# Side-chain changes in a minibinder against a gammaproteobacterial phosphatase

A phenylalanine on one of the target's helices marked this site, forming an aromatic patch with two loop tryptophans. The target was a phosphatase from Gammaproteobacteria, and the binder was a 68-residue, three-helix miniprotein. All structures and outcomes here were computed, and none was checked by experiment.

Target sequence: MKTTFVAALLSLWAMSSPSLGDVVHPDGNGLSLLNRIDYSPSLTTAGQPTEAELPLIASAGFDRVIFLAFTNHPKAVAHEDGIVRDQGLQFIHIPVEWESPSPADFAAFAAVMQTFGSGRTLVHCEVNFRASVFGFLYQVLYEGADVDEAMSLMQSIWVPNDTWEAFIVRVMSDRGIDYPAL

Starting binder: MKKLNSEELMEFLEVYQELERFVVSLGRAGIIDLRTERKILRAIKKFMKDYVENVLGPGNEKLLSHFK

Backbone model:
Amino acid sequence: MKTTFVAALLSLWAMSSPSLGDVVHPDGNGLSLLNRIDYSPSLTTAGQPTEAELPLIASAGFDRVIFLAFTNHPKAVAHEDGIVRDQGLQFIHIPVEWESPSPADFAAFAAVMQTFGSGRTLVHCEVNFRASVFGFLYQVLYEGADVDEAMSLMQSIWVPNDTWEAFIVRVMSDRGIDYPAL
Amino acid sequence: MKKLNSEELMEFLEVYQELERFVVSLGRAGIIDLRTERKILRAIKKFMKDYVENVLGPGNEKLLSHFK
């Protein structure tokens, strides 16, 4: 059933203490957020907030939500936009194709971010693969973050696949900035 | 060969992300340098790609797309 892949990886996991690789970031409000990265005090990226977490976003101190995936993904929450807006928050959906992210997708995202002004933005997708890349690009290109520091944050979630690496390289090179090579 | 369902796919990704987080933690603690950190992270990605392609096999194209 899941024995083959789980057994190979679980032997490493079972040899560690229980706290190895927590996939959620605990806080005092119970808002753990799947694969959470706090890129800055104003920008958090994560995977899909749970049905229990969505009503708590405003009380956790977020002022808006940007959703980068599609509403048909396995963990999608029905009426997420309504749940967020009922808290008095802006909800913005920028659907980014997994197979073909584009510079126009990032340009739309950046324009929205620049319009918000102050406050805390939650950017999320399914598991923080798309959102971690968009957060990385925004921090480096718009907030002057150190490329190597921002890159390590993103890489704590994943090393981008070929498609997403090519997307990163293209967006950064349009701004005259090199993506670090090994 | 095995086609993973949605729960098993998420479990696979969770383990991958735990490995990535562990390696980045070693780098932040100064135990490994940044060059070594990135080399190990790429090796983990290659391992996961090869496992999905060669051990799990056909029917896992969505999972494979995370590594390819």

Each mutant was made from, and compared with, the current lead, which at first was the starting binder.

## Q17V

Binder Q17, on helix 1, hydrogen-bonded to target N35 and the V127 backbone and lay against F129 and I157. With Q17V, predicted association was strongly disfavored relative to the current lead. No reliable bound arrangement emerged. Valine, short and branched near the backbone, may have lacked the reach to fill this space.

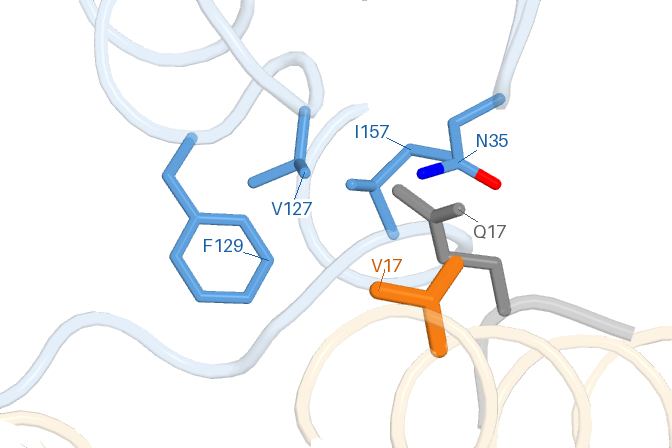
Q17V near target N35, V127, F129 and I157, with the old side chain gray, the new one orange and target residues blue. In every panel, a dashed line is a polar contact in that particular model; the text goes by what most predictions agree on, which may be fewer bonds.

## H66K

Binder H66, on helix 3, rested against target W98 and F129. The H66K mutant's modelled grip was far looser, and its placement was uncertain. A flat ring probably suited these aromatic neighbors better than a flexible, charged chain.

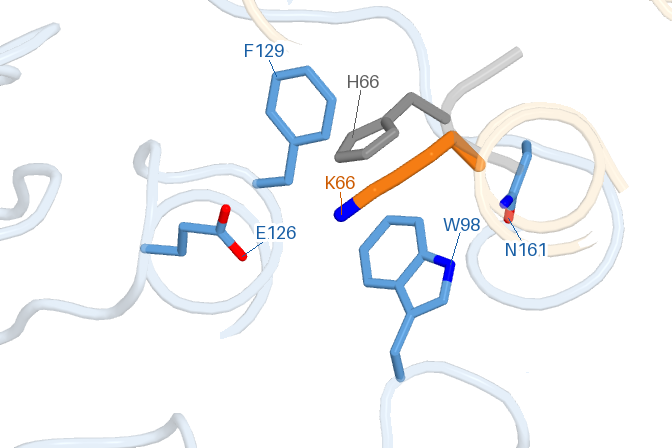
H66K with target W98, E126, F129 and N161.

## S65W

S65W replaced a helix 3 serine that hydrogen-bonded to target W98 and, through its backbone, to N161. Predicted affinity fell sharply. The binder could not be placed with confidence, perhaps because an indole was too bulky for this small polar site.

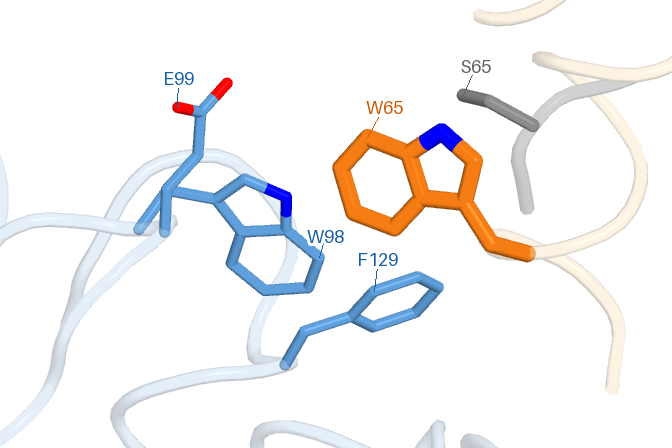
S65W with target W98, E99 and F129.

## Y16F

Binder Y16, on helix 1, lay against target F129 and W158 and hydrogen-bonded to the V159 backbone. For Y16F, computed association was heavily disfavored, with no dependable model of the complex. Only the hydroxyl had been removed, suggesting that its hydrogen bond anchored the ring.

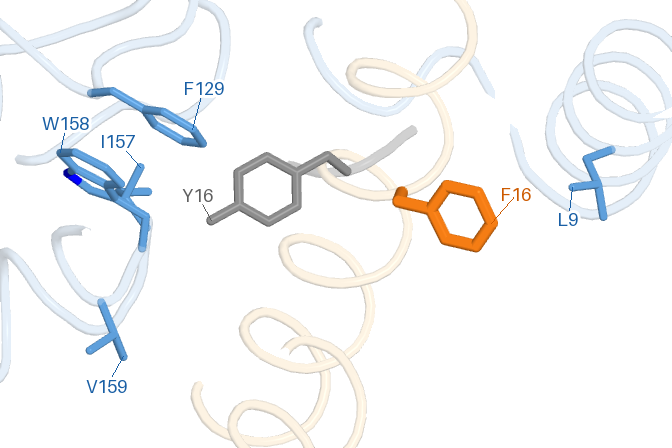
Y16F with target F129, I157, W158 and V159.

## E11Y

Binder E11, on helix 1, had no lasting contact with the target. The E11Y mutant's predicted grip was much looser, and no clear binding mode appeared. The contacts did not explain this loss.

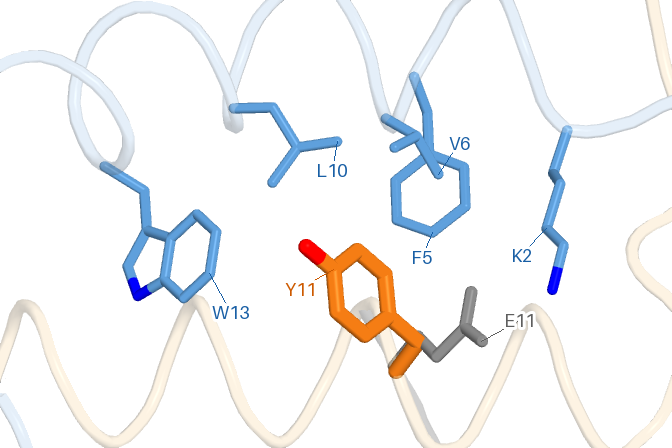
E11Y laid onto the earlier design's pose, with target K2, F5, V6, L10 and W13.

## S6Y

S6Y replaced a helix 1 serine that only grazed target P74. Predicted affinity rose, and this mutant became the current lead. Y6 rested against target P74 and K75 and hydrogen-bonded to E126. Tyrosine probably spanned a gap that serine could not, offering a ring to one loop and a hydroxyl to an acid on another.

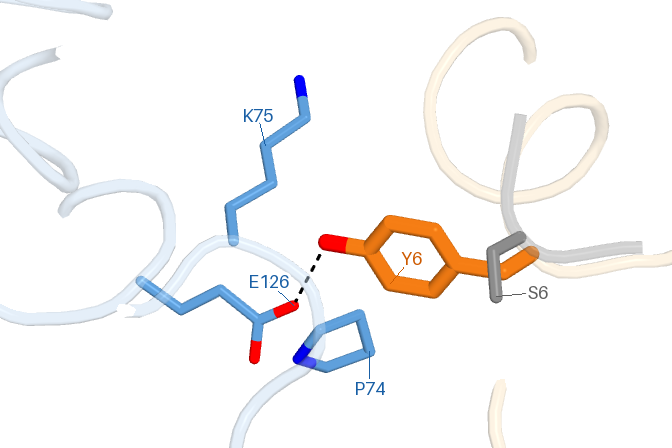
S6Y with target P74, K75 and E126.

## Q17V on the S6Y background

In the current lead, binder Q17 hydrogen-bonded to target N35 and contacted F129 and I157. With Q17V, modelled association was again strongly disfavored. V17 only brushed F129 and I157, and the binder shifted. Binder M10 lost target V127, and Y16 lost F129 and W158, despite new contacts from binder E20, R21 and R28. Poor filling at position 17 seemed to unsettle the neighboring packing.

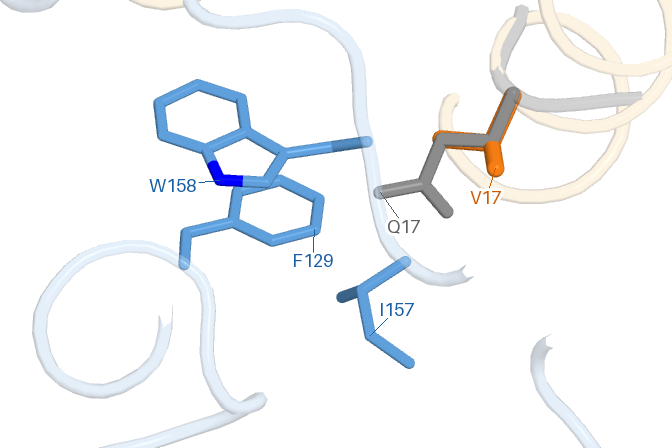
Q17V with target F129, I157 and W158, the old binder laid onto the new pose.

## L41F

Binder L41, on helix 2, leaned on target Q155. The L41F mutant's computed grip was far looser. F41 met target V159 instead, and binder Y16 lost its aromatic packing and its hydrogen bond to that same valine. Binder Q17, K62 and K68 gained polar contacts, but the larger ring probably cost more by displacing Y16.

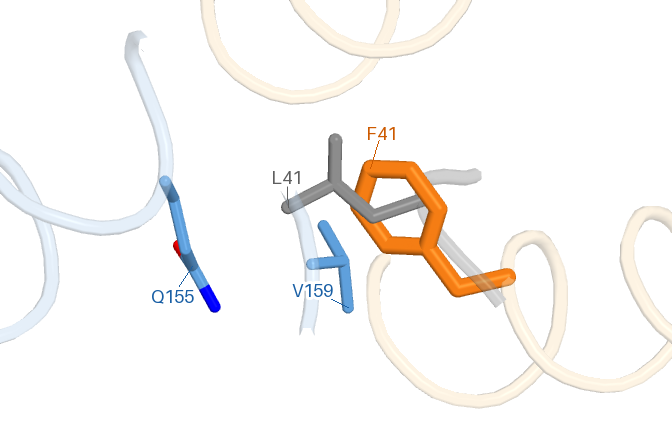
L41F with target Q155 and V159.

## S65N

S65N put an amide in place of the binder serine bonded to target W98 and N161. Predicted affinity fell. N65 kept the backbone bond to N161 but exchanged W98 for target E99. Together with S65W, this suggested that the site preferred a small side chain able to bond to W98.

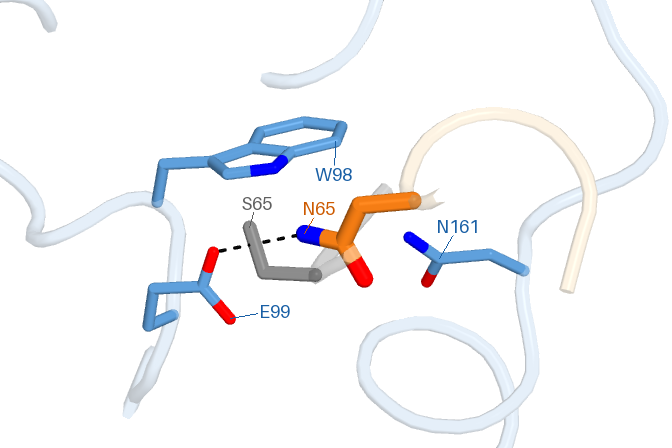
S65N with target W98, E99 and N161.

## E20N

Binder E20, on helix 1, touched target S156 and hydrogen-bonded to the V159 backbone. With E20N, predicted association was favored, and the current lead became S6Y+E20N. N20 stayed against S156 and bonded to the target Q155 backbone instead. An amide can donate a hydrogen bond to a backbone carbonyl, which a carboxylate cannot, and shedding the charge may also have eased burial.

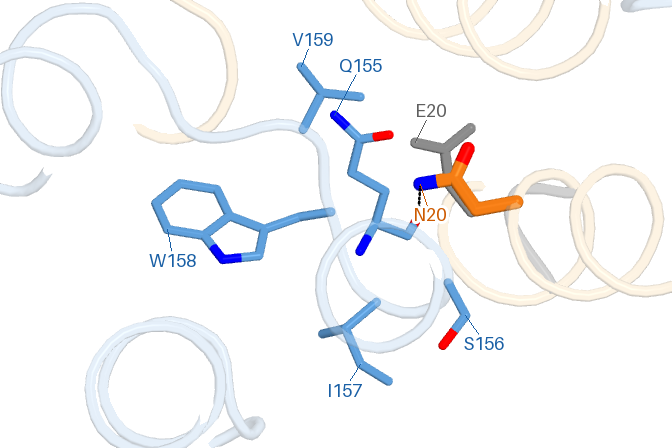
E20N with target Q155, S156, I157 and V159, the old binder laid onto the new pose.

## Q17Y

Binder Q17 bonded to target N35 and the V127 backbone while lying against F129 and I157. The Q17Y mutant's modelled grip was about as tight as before, and the change was not kept. Y17 contacted target N35, S156 and I157, and binder N20 moved its backbone partner from Q155 to I157. Packing by the ring may have offset glutamine's lost hydrogen bonds.

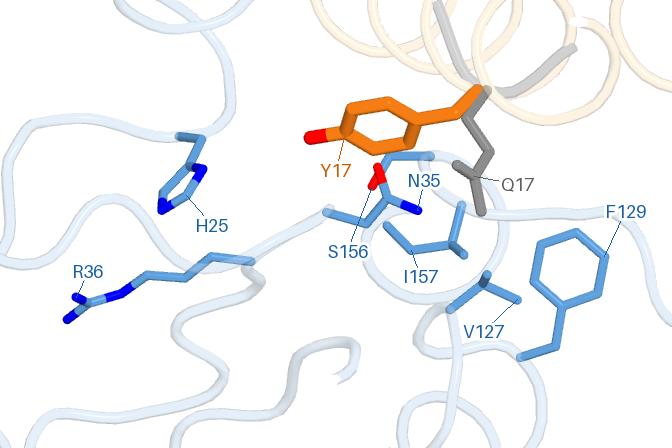
Q17Y with target N35, V127, F129, S156 and I157.

## F47Y

F47Y added a hydroxyl to a helix 2 residue with no persistent target contact. Predicted affinity held steady, and the current lead stood. Y47 also found no stable partner on the target, which likely explained the neutral result.

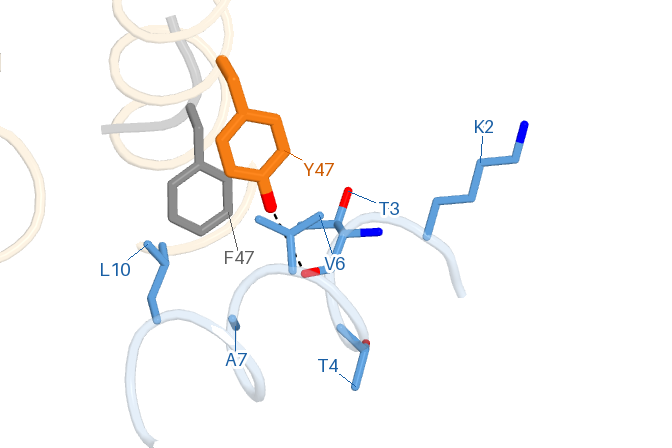
F47Y with target K2, T3, T4, V6, A7 and L10.

## Q17M

Q17M replaced the binder glutamine that met target N35, V127, F129 and I157. Computed association was on par with the current lead, which was retained. M17 lay against N35, F129 and I157, and binder N20 again switched to the I157 backbone. Since methionine and tyrosine were tolerated and valine was not, reach appeared to matter more here than hydrogen bonding.

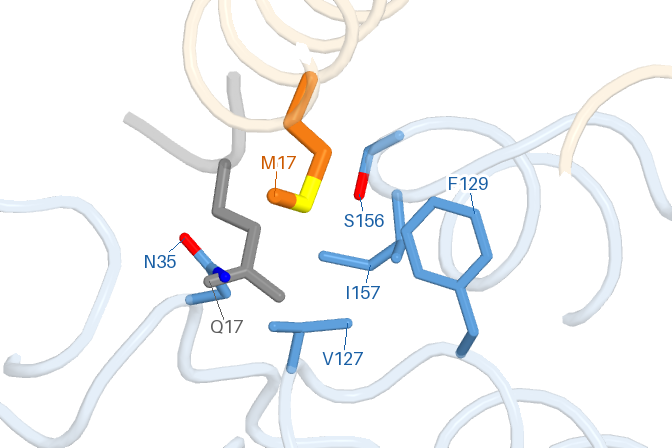
Q17M with target N35, V127, F129, S156 and I157.

## V15R

Binder V15, on helix 1, made no consistent target contact. The V15R mutant's predicted grip was essentially unchanged, so valine stayed. R15 did not engage the target either. A salt bridge from binder E7 to target K75 disappeared, suggesting that it contributed little.

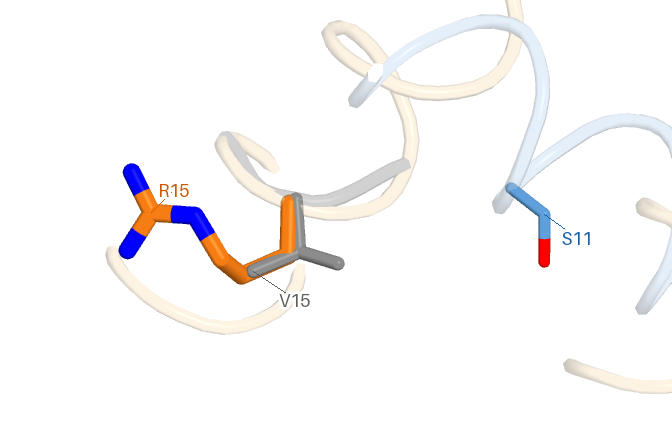
V15R with target S11.

## R42Y

R42Y altered a helix 2 arginine resting on target L182. Expected affinity stayed level, and the change was set aside. Y42 covered the same leucine, so an aromatic ring apparently served as well as arginine's hydrocarbon stem.

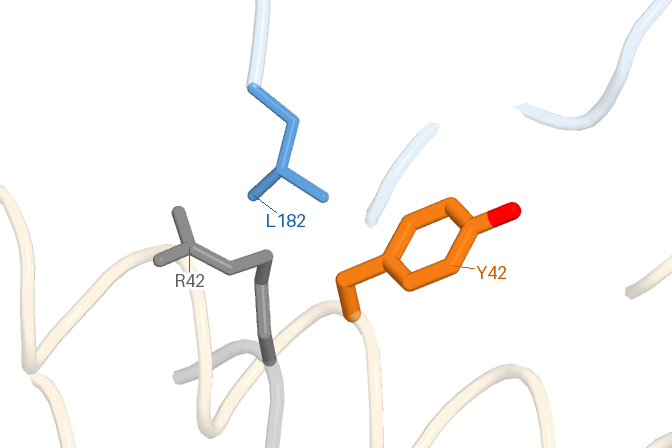
R42Y with target L182.

## V24H

Binder V24, on helix 1, sat against target S152 and S156. With V24H, predicted association roughly matched the current lead, which stayed in place. H24 kept both contacts, reached target L153 and hydrogen-bonded to the side chain and backbone of S152. The binder shifted, and its N20 traded the Q155 backbone for that of I157. The new bonds may only have repaid the cost of burying a polar ring.

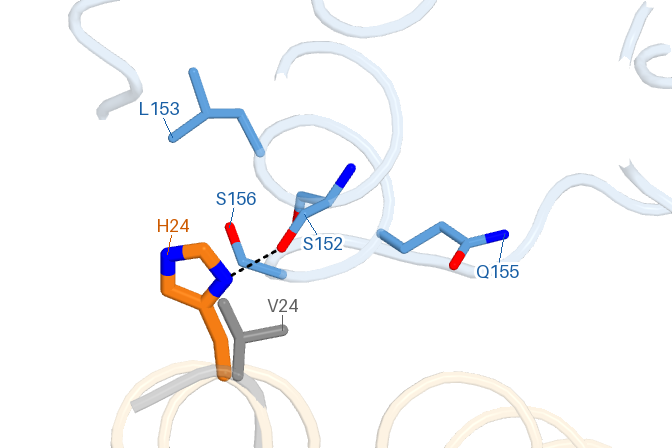
V24H with target S152, L153, Q155 and S156.

## S6Y+E20N

The best design carried S6Y+E20N and was predicted to bind far better than the starting binder, with a confidently modelled interface.

Final sequence: MKKLNYEELMEFLEVYQELNRFVVSLGRAGIIDLRTERKILRAIKKFMKDYVENVLGPGNEKLLSHFK

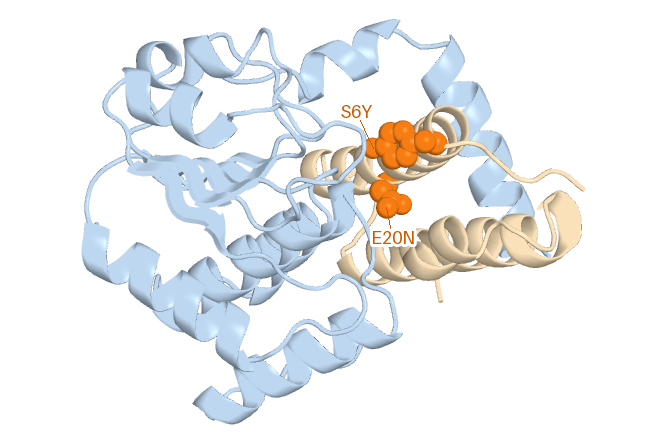
The whole final complex, with the target pale blue, the binder pale orange and the changed side chains Y6 and N20 as orange spheres.

## What this target wanted from a binder

The predictions favored rings against the target's aromatic patch: binder Y16, with its hydroxyl, at F129 and W158, and H66 at W98 and F129. Nearby, they favored a small serine at binder position 65 and a side chain with reach at 17, whether glutamine, methionine or tyrosine. The predicted gains came from tyrosine at binder position 6, extending to target P74, K75 and E126, and from a short neutral amide at 20, facing the target backbone.

The models disfavored valine at binder position 17, larger residues at 65, lysine at 66, and phenylalanine in place of Y16 or L41. Tyrosine at 11 was also costly, for no evident reason, whereas the changes tried at 15, 24, 42 and 47 made little difference. Extra contacts alone did not ensure tighter predicted binding, especially when Y16 lost its hold on the aromatic patch.